Mutating a helical minibinder against a Thermococcus DUF835 protein

The target is a DUF835 domain-containing protein from an unclassified Thermococcus, and the chain used here may be a single domain of it.

Target sequence: MMLVGITTYSFLTINPPEMPIIKIPRGGAFYTTSKDTVERLIRTMQETGNGVLITRDPPKDLRPLFQVFWVTKAAKGQVSDNIIAVSPTDIGILVDIVKKYLDSGHSLVVLDGFEYLVLENGFESTLKFLLSLKDFAISQGGTLVLLLEPRAFSEKQLKIIQREFEEFEF

The binder is an 80-residue design with three helices. Its structures and the outcomes of its mutations all come from computation, and none is measured.

Starting sequence: MSEEGLSPEERRRRIEERLKRRAKRALFRMFEFAKERGLSPEEVEELWEEFKEVAREFGLDPEDFELDFDILLILYKHDR

In silico complex, binder last:
């Protein structure tokens, strides 16, 4: 009896009940430098079916139940049920697409690979894209979370980004 | 997953989910067909009306696919 209880307790503590879905602030623009934070946001989108992920690297260990836009030169169009490949230079249509998702009731947008878009389009053009996403997300009551790779940017560039986005805290 | 362990309600839901996935994939193929044939956006809108009628015949709500259609149409217009 006691050995079975201890073993059961150990399994429950090793595999705790469902990790809490992160409560997302409505109408906000945030950045994080933590890939762990992005992984937790991905799990939130997977659990709710709500959200859009724009990424260089789609999740490989799960079948997304939320929309993923894979930014790549290696493919174009529908890759799987919820993964669409777009060119890194097609950032203008990504704004239009994200708008449609927000209008339909999706409330979370996660951008992973901002530095790649900067490499492909230049800082100024990509910043305009990012600020357009921010403005639209806020106007629709949605939330934008940017994964920021600080080592990819100059100090001046980081100050510009961090002026517009506050750090994401759980 | 085997259907033998499911309640009648769970089995019905699985069938409906499977139908919705098939319908979504049919919508993707509709756009691939349109691209292969060089159809105008107006012609694609006509195919969309036909898609909606067929979806209704299978008991699906066409509104469940409207976002998918809108996104695919944006991409289609861009790629032309």
């Amino acid at each position: 009896m006691m050995l079975v209880g201890i073993t059961t307790y150990s399994f429950l503590t090793i595999n705790p009940p469902e990790m809490p879905i992160i409560k997302i602030p409505r109408g906000g623009a945030f950045y994080t430098t933590s890939k762990d934070t992005v992984e937790r946001l991905i799990r939130t989108m997977q659990e709710t079916g709500n959200g859009v992920l724009i990424t260089r690297d789609p999740p490989k260990d799960l079948r997304p139940l939320f929309q993923v836009f894979w930014v790549t030169k290696a493919a174009k169009g529908q890759v799987s049920d919820n993964i669409i490949a777009v060119s890194p230079t097609d950032i203008g249509i990504l704004v239009d697409i994200v708008k449609k998702y927000l209008d339909s009731g999706h409330s979370l947008v996660v951008l992973d690979g901002f530095e790649y878009l900067v490499l492909e389009n230049g800082f100024e053009s990509t910043l305009k894209f990012l600020l357009s996403l921010k403005d639209f997300a806020i106007s629709q009551g949605g939330t934008l979370v940017l994964l920021l790779e600080p080592r990819a940017f100059s100090e001046k560039q980081l100050k510009i980004i961090q002026r517009e986005f506050e750090e994401f805290e759980f | 997953m085997s259907e033998e362990g499911l309640s009648p309600e769970e089995r019905r839901r699985r069938i409906e989910e499977r139908l919705k996935r098939r319908a979504k994939r049919a919508l993707f193929r509709m756009f691939e067909f349109a691209k292969e044939r060089g159809l105008s956006p107006e012609e694609v809108e006509e195919l969309w009306e036909e898609f909606k009628e067929v979806a209704r015949e299978f008991g699906l709500d066409p509104e469940d696919f409207e976002l998918d259609f809108d996104i695919l149409l944006i991409l289609y217009k861009h790629d032309r």

The site on the target includes a helix bearing Ile93, Asp96, Ile97, Lys100, Tyr101 and Ser104, and the strand residues Phe69, Ile84 and Val86. The target's loops add polar residues, among them Lys76, Gln78, Asp81, Asn82 and Asp90. In the starting model, the binder's third helix lies against the target's helix and strands, while its first helix meets the loop around target Asp81. Each variant is made from, and compared with, the best design so far, called the reference.

Ile71→Val, in the binder's third helix, is predicted to be beneficial for binding relative to the starting design. The isoleucine rests against target Phe69, Ile97, Lys100 and Tyr101. Valine, one carbon smaller but still branched and nonpolar, keeps only Ile97 and Tyr101. Lost contacts do not by themselves explain a gain, but the space may be tight enough that a smaller side chain lets the helix sit more comfortably. This variant becomes the reference.

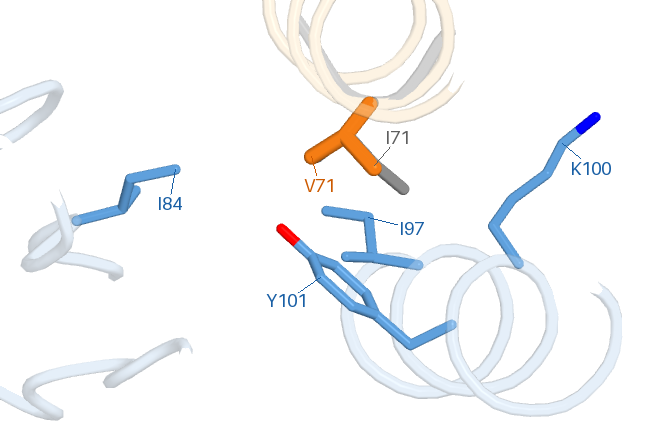
Ile71→Val with the old binder laid onto the new pose, showing the old side chain in gray, the new one in orange and target Ile84, Ile97, Lys100 and Tyr101 in blue. Dashes in these pictures mark polar contacts in a single prediction; the text follows the consensus of the predictions, so the two can differ.

The binder is modified through Arg22→Met, in the first helix, and its predicted affinity holds steady. Neither arginine nor methionine makes a lasting contact with the target. The binder shifts its position, but the charge at this spot appears to matter little. The reference is unchanged.

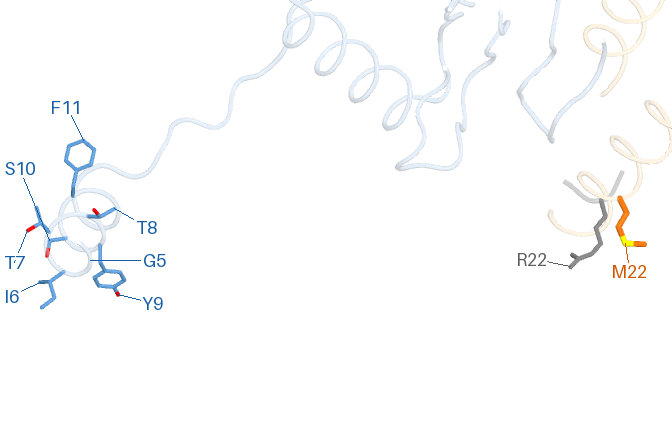
Arg22→Met, with the target stretch from Gly5 to Phe11.

Given Glu50→Phe and Val71→Tyr, predicted binding drops sharply. In the reference, binder Glu50, in the second helix, has no stable partner on the target, while Val71 sits against target Ile97 and Tyr101. The variant cannot be placed reliably, so its contacts are unknown. A tyrosine ring plausibly crowds a spot where valine already does better than isoleucine, although the two mutations are not separated. Neither is kept.

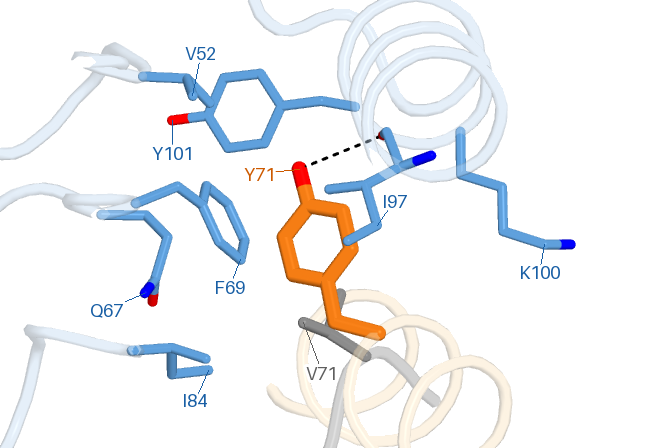
Val71→Tyr, with target residues including Phe69, Ile84, Ile97 and Tyr101.

One would expect the variant with Arg22→Met and Phe28→Tyr, both in the first helix, to bind about as tightly as the reference. Binder position 22 again forms no persistent contact. Binder Phe28 lies against target Gln78 and Asp81, whereas tyrosine retains only Gln78. The pose moves, and binder Lys24 loses its hydrogen bond to the backbone of target Asp81. These changes seem to be tolerated without offering anything, and the reference stays.

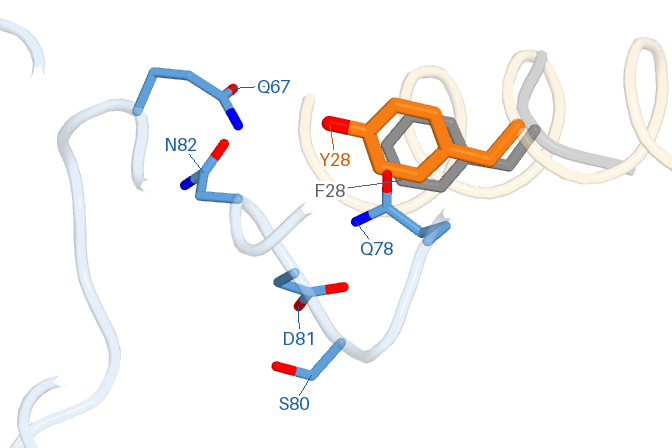
Phe28→Tyr, with target Gln67, Gln78, Ser80, Asp81 and Asn82.

Leu67→Phe, in the third helix, is predicted to be strongly detrimental to binding. The leucine nestles among Lys100, Tyr101 and Ser104 on the target helix. With phenylalanine, no dependable arrangement of the complex emerges. Since this is the only mutation, being hydrophobic is evidently not enough here, and the rigid ring is probably too large or the wrong shape for the space. Leucine is retained.

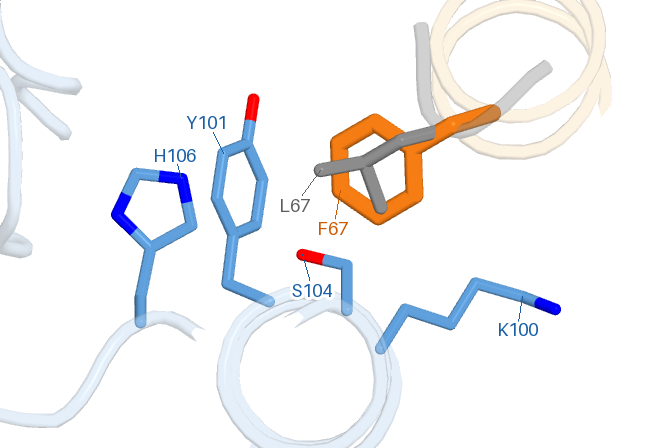
Leu67→Phe, with target Lys100, Tyr101, Ser104 and His106.

With Phe28→Arg as the modification, the binder's computed affinity stays about level. Arginine preserves the phenylalanine's contact with target Gln78 and replaces the packing against target Asp81 with a salt bridge and a hydrogen bond to its backbone. A positive side chain suits that acidic residue, but the binder repositions, and its Lys24 gives up hydrogen bonds to target Asp81 and Asn82. The gains and losses may roughly cancel. The mutation is not carried forward.

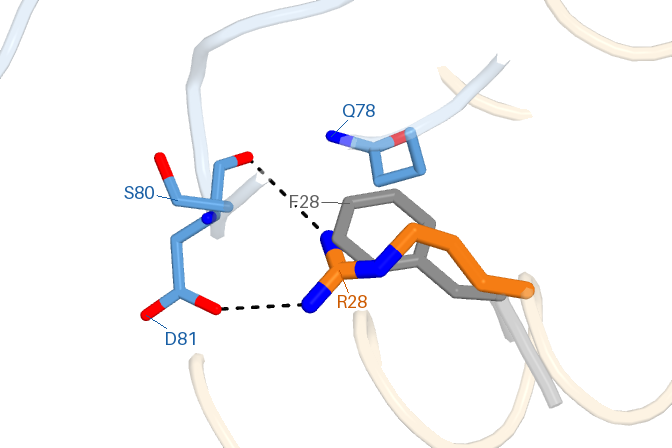
Phe28→Arg, with target Gln78, Ser80 and Asp81.

Modelled binding, given Ala23→Met and Ile74→Met, rises. Binder position 23, in the first helix, has no regular contact with the target before or after. In the third helix, Ile74 touches target Ile97 and Lys100, and the longer, more flexible methionine also reaches Asp96. The pose adjusts, and binder Asp70 forms a salt bridge with target Lys100. Both the Asp96 contact and this bridge are present in the starting model and are recovered here. Met74 is the likelier contributor because it lies in the interface, but no variant isolates it. Both mutations join Val71 in the new reference.

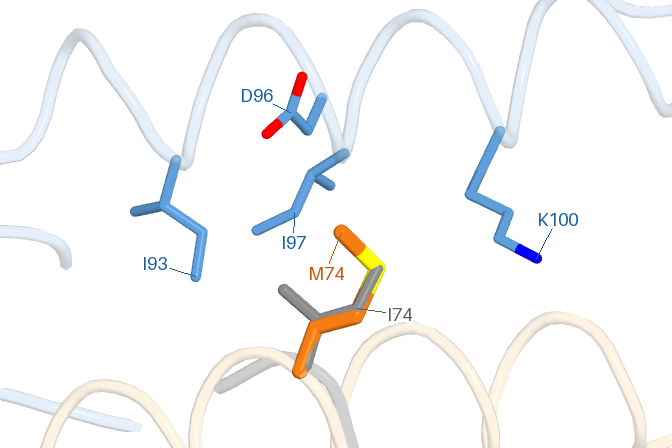
Ile74→Met, with target Ile93, Asp96, Ile97 and Lys100.

The variant carrying Phe28→Thr and His78→Thr is expected to bind more weakly than the reference. Binder Thr28 still meets target Gln78 but no longer Asp81. Nearby, binder Lys24 loses its hydrogen bonds to that loop, and binder Arg25 stops packing against target Asp81. In the third helix, His78 hydrogen-bonds to target Asp90 and leans on Ile93, and threonine keeps only the latter contact. Binder Met74 gains contact with target Ile93, apparently too little to compensate. Either mutation could account for the decline, and both are dropped.

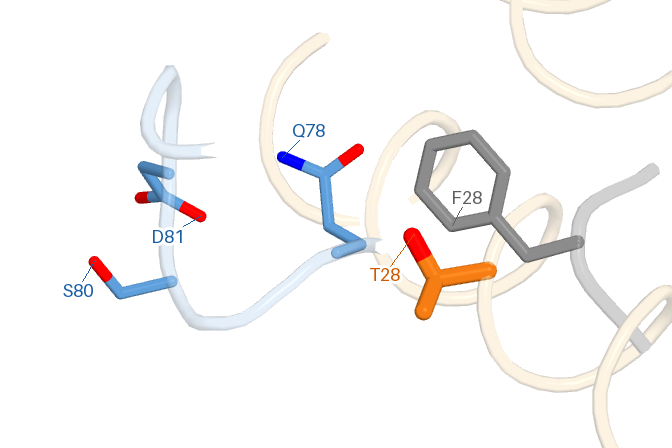
Phe28→Thr, with target Gln78, Ser80 and Asp81.

Glu3→Leu together with Pro41→Val is predicted to be neutral for binding. Binder position 3 is in a loop near the amino terminus and position 41 is in the second helix. Neither engages the target consistently in either form, so the new hydrophobic side chains presumably have no target surface to cover. The reference stands.

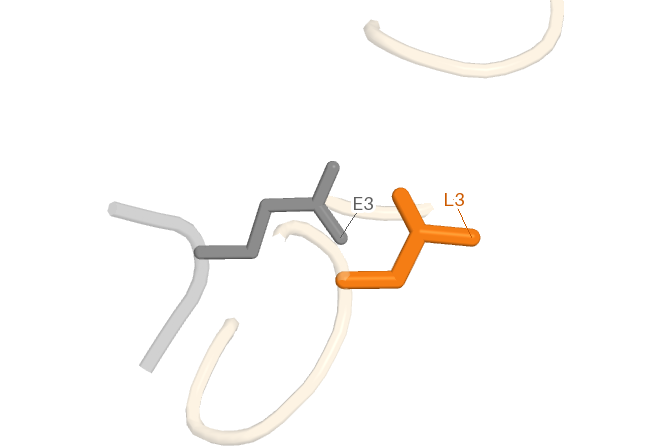
Glu3→Leu with the old binder laid onto the new pose, and no target residue near enough to draw.

The binder is altered through Arg25→Lys and Leu75→Gln, and its predicted affinity falls steeply. Arg25, in the first helix, lies against target Asp81 and forms a salt bridge with it. Lysine has the same charge but only grazes that residue, perhaps because it lacks arginine's reach and broad guanidinium group. Leu75, in the third helix, covers target Ile84 and Ile97, while glutamine loses Ile84 and brings a polar amide to a nonpolar surface. Both changes look costly, and their shares cannot be told apart. Neither is adopted.

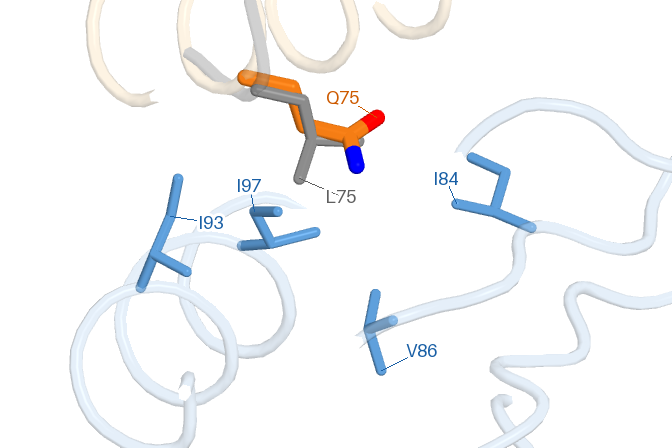
Leu75→Gln, with target Ile84, Val86, Ile93 and Ile97.

Given Val71→Lys and Met74→Trp, computed binding drops a long way. In the reference, binder Val71 contacts target Ile97 and Tyr101, and Met74 contacts target Asp96, Ile97 and Lys100. The variant yields no trustworthy pose to compare. Lysine would put a positive charge in a hydrophobic spot near target Lys100, and tryptophan would need much more room than methionine, so either could disrupt the fit. The reference keeps its valine and methionine.

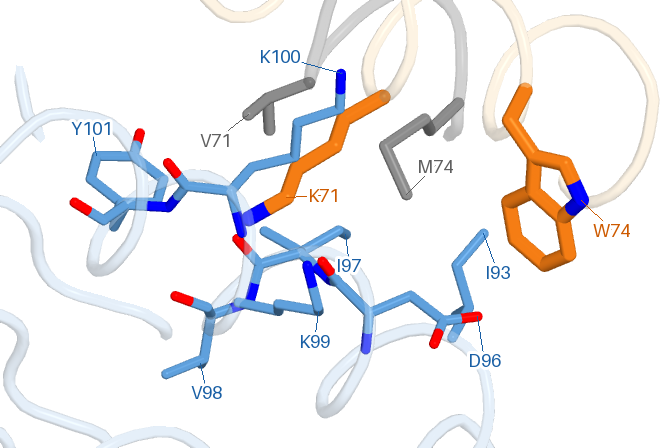
Val71→Lys and Met74→Trp with the variant laid onto the earlier design's pose, beside target Ile93 and Asp96 through Tyr101.

One would expect Phe28→Arg, now made on the reference containing Met23 and Met74, to weaken binding. This time arginine touches only target Gln78, losing the phenylalanine's contact with Asp81 without forming a salt bridge or hydrogen bond in its place. Binder Lys24 again loses its hydrogen bonds to target Asp81 and Asn82. The cost seen earlier seems to recur without the compensation, which shows how a mutation that is neutral in one design can hurt in a close relative. Phe28 stays.

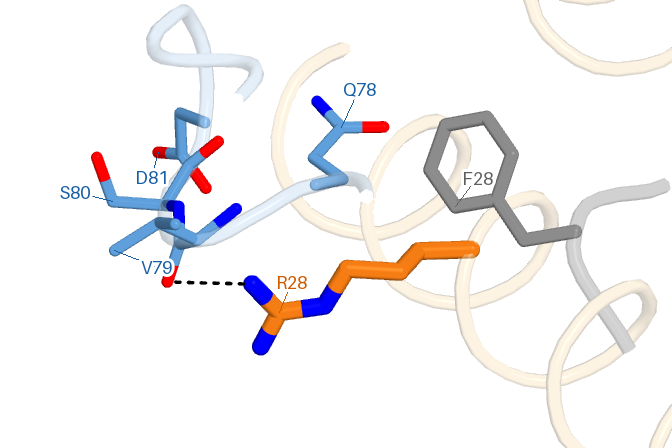
Phe28→Arg, with target Gln78, Val79, Ser80 and Asp81.

His78→Val is predicted to be detrimental to binding relative to the reference. Valine maintains the contact with target Ile93, but its side chain cannot make the histidine's hydrogen bond to target Asp90. Binder Asp70, Met74 and Asp79 pick up packing against target Lys100, Ile93 and Lys76, respectively, yet the variant still falls behind and is set aside. Threonine at this position loses the same hydrogen bond, which suggests that both the polarity and the reach of histidine matter.

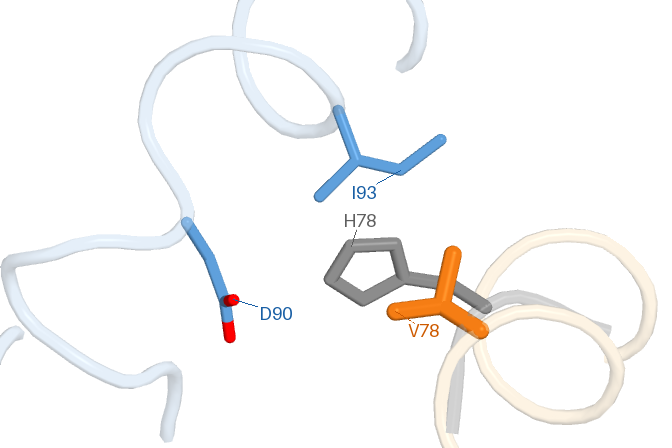
His78→Val, with target Asp90 and Ile93.

When the binder is changed through Leu67→Trp and His78→Ser, its modelled affinity falls greatly. The reference residues contact target Lys100, Tyr101 and Ser104 from position 67, and target Asp90 and Ile93 from position 78. The variant's placement is too uncertain to say what survives. Tryptophan is bulkier even than the phenylalanine already tried, and serine is probably too short to reach target Asp90, so both may contribute. Neither goes forward.

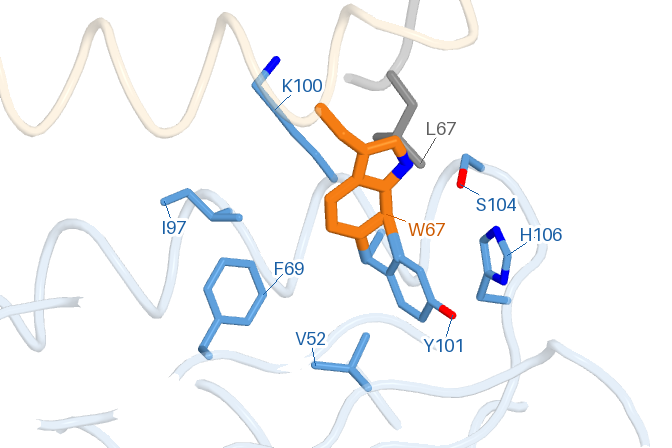
Leu67→Trp, with target residues including Ile97, Lys100, Tyr101, Ser104 and His106.

Predicted binding, given Leu67→Asn, drops sharply. Asparagine keeps target Ser104 but loses the leucine's contacts with Lys100 and Tyr101. Binder Met74 also parts from target Lys100, and binder Lys24 loses its hydrogen bond to the backbone of target Asp81. New packing by binder Asp70 and Asp79 does not make up the difference. Asparagine is close to leucine in size but polar, so, taken with the aromatic variants, this suggests that the position needs both moderate bulk and a nonpolar surface. Leu67 remains.

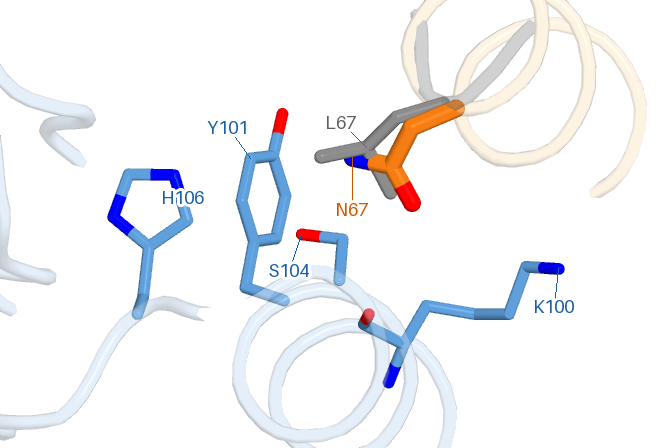
Leu67→Asn, with target Lys100, Tyr101, Ser104 and His106.

The Arg21→Pro variant is expected to bind about as tightly as the reference. Arginine and proline alike only brush target Asp81 from the first helix, and binder Arg25 loses its packing against that residue. Proline often disturbs a helix, and the contacts do not explain why it is tolerated here beyond showing that the position is peripheral. The reference is not replaced.

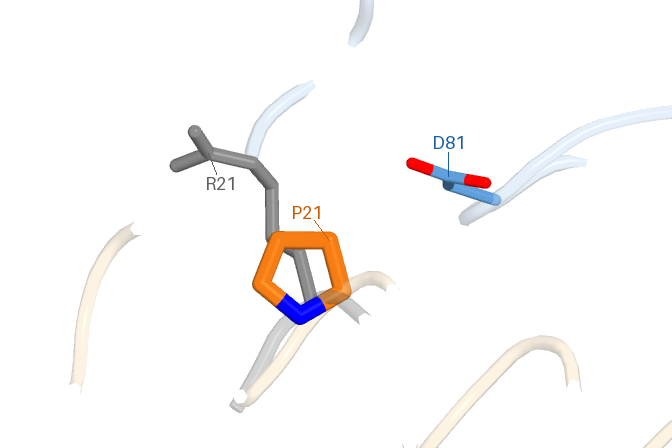
Arg21→Pro, with target Asp81.

The best design overall carries Ala23→Met, Ile71→Val and Ile74→Met. It is predicted to bind far better than the starting design, and its interface is modelled with confidence.

Final sequence: MSEEGLSPEERRRRIEERLKRRMKRALFRMFEFAKERGLSPEEVEELWEEFKEVAREFGLDPEDFELDFDVLLMLYKHDR

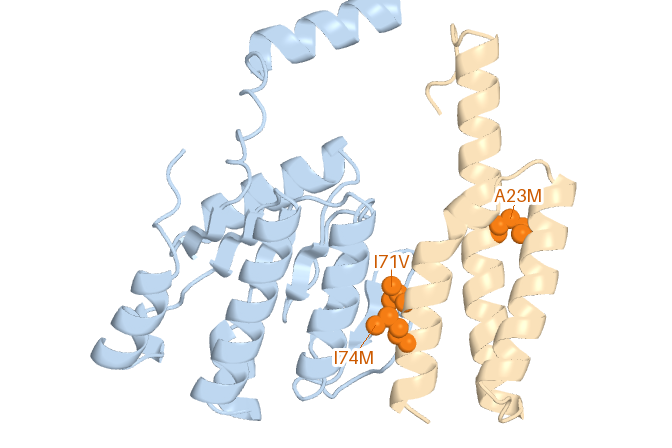
The whole final complex, with the target in pale blue, the binder in pale orange and the side chains that differ from the start as orange spheres.

Against this target, the predictions favor a binder helix that presents medium-sized, nonaromatic hydrophobic side chains to the surface around target Ile97 and Tyr101. Binder position 67 does best with leucine, and both an aromatic ring and a polar amide are heavily penalized. Position 71 prefers valine to isoleucine. Methionine at 74 spans target Asp96, Ile97 and Lys100, though its benefit is seen only alongside Met23, and leucine at 75 covers target Ile84 and Ile97. Variants that put bulky, charged or polar residues at 71, 74 or 75 fare very poorly, although each carries more than one mutation.

Around that core, the predictions favor polar side chains long enough to reach the target's loops. Histidine at binder position 78 hydrogen-bonds to target Asp90. On the first helix, Lys24, Arg25 and an aromatic residue at 28 hold the loop containing target Gln78, Asp81 and Asn82. Binder Asp70 and Asp79 pair with target Lys100 and Lys76, although neither is tested by mutation and Asp79 also lies near the like charge of target Asp90. Mutations at binder positions 3, 21, 22 and 41 make little predicted difference. The changes to avoid are those that crowd the hydrophobic core, make it polar, or give up hydrogen bonds and salt bridges at target Asp81 and Asp90 without replacing them.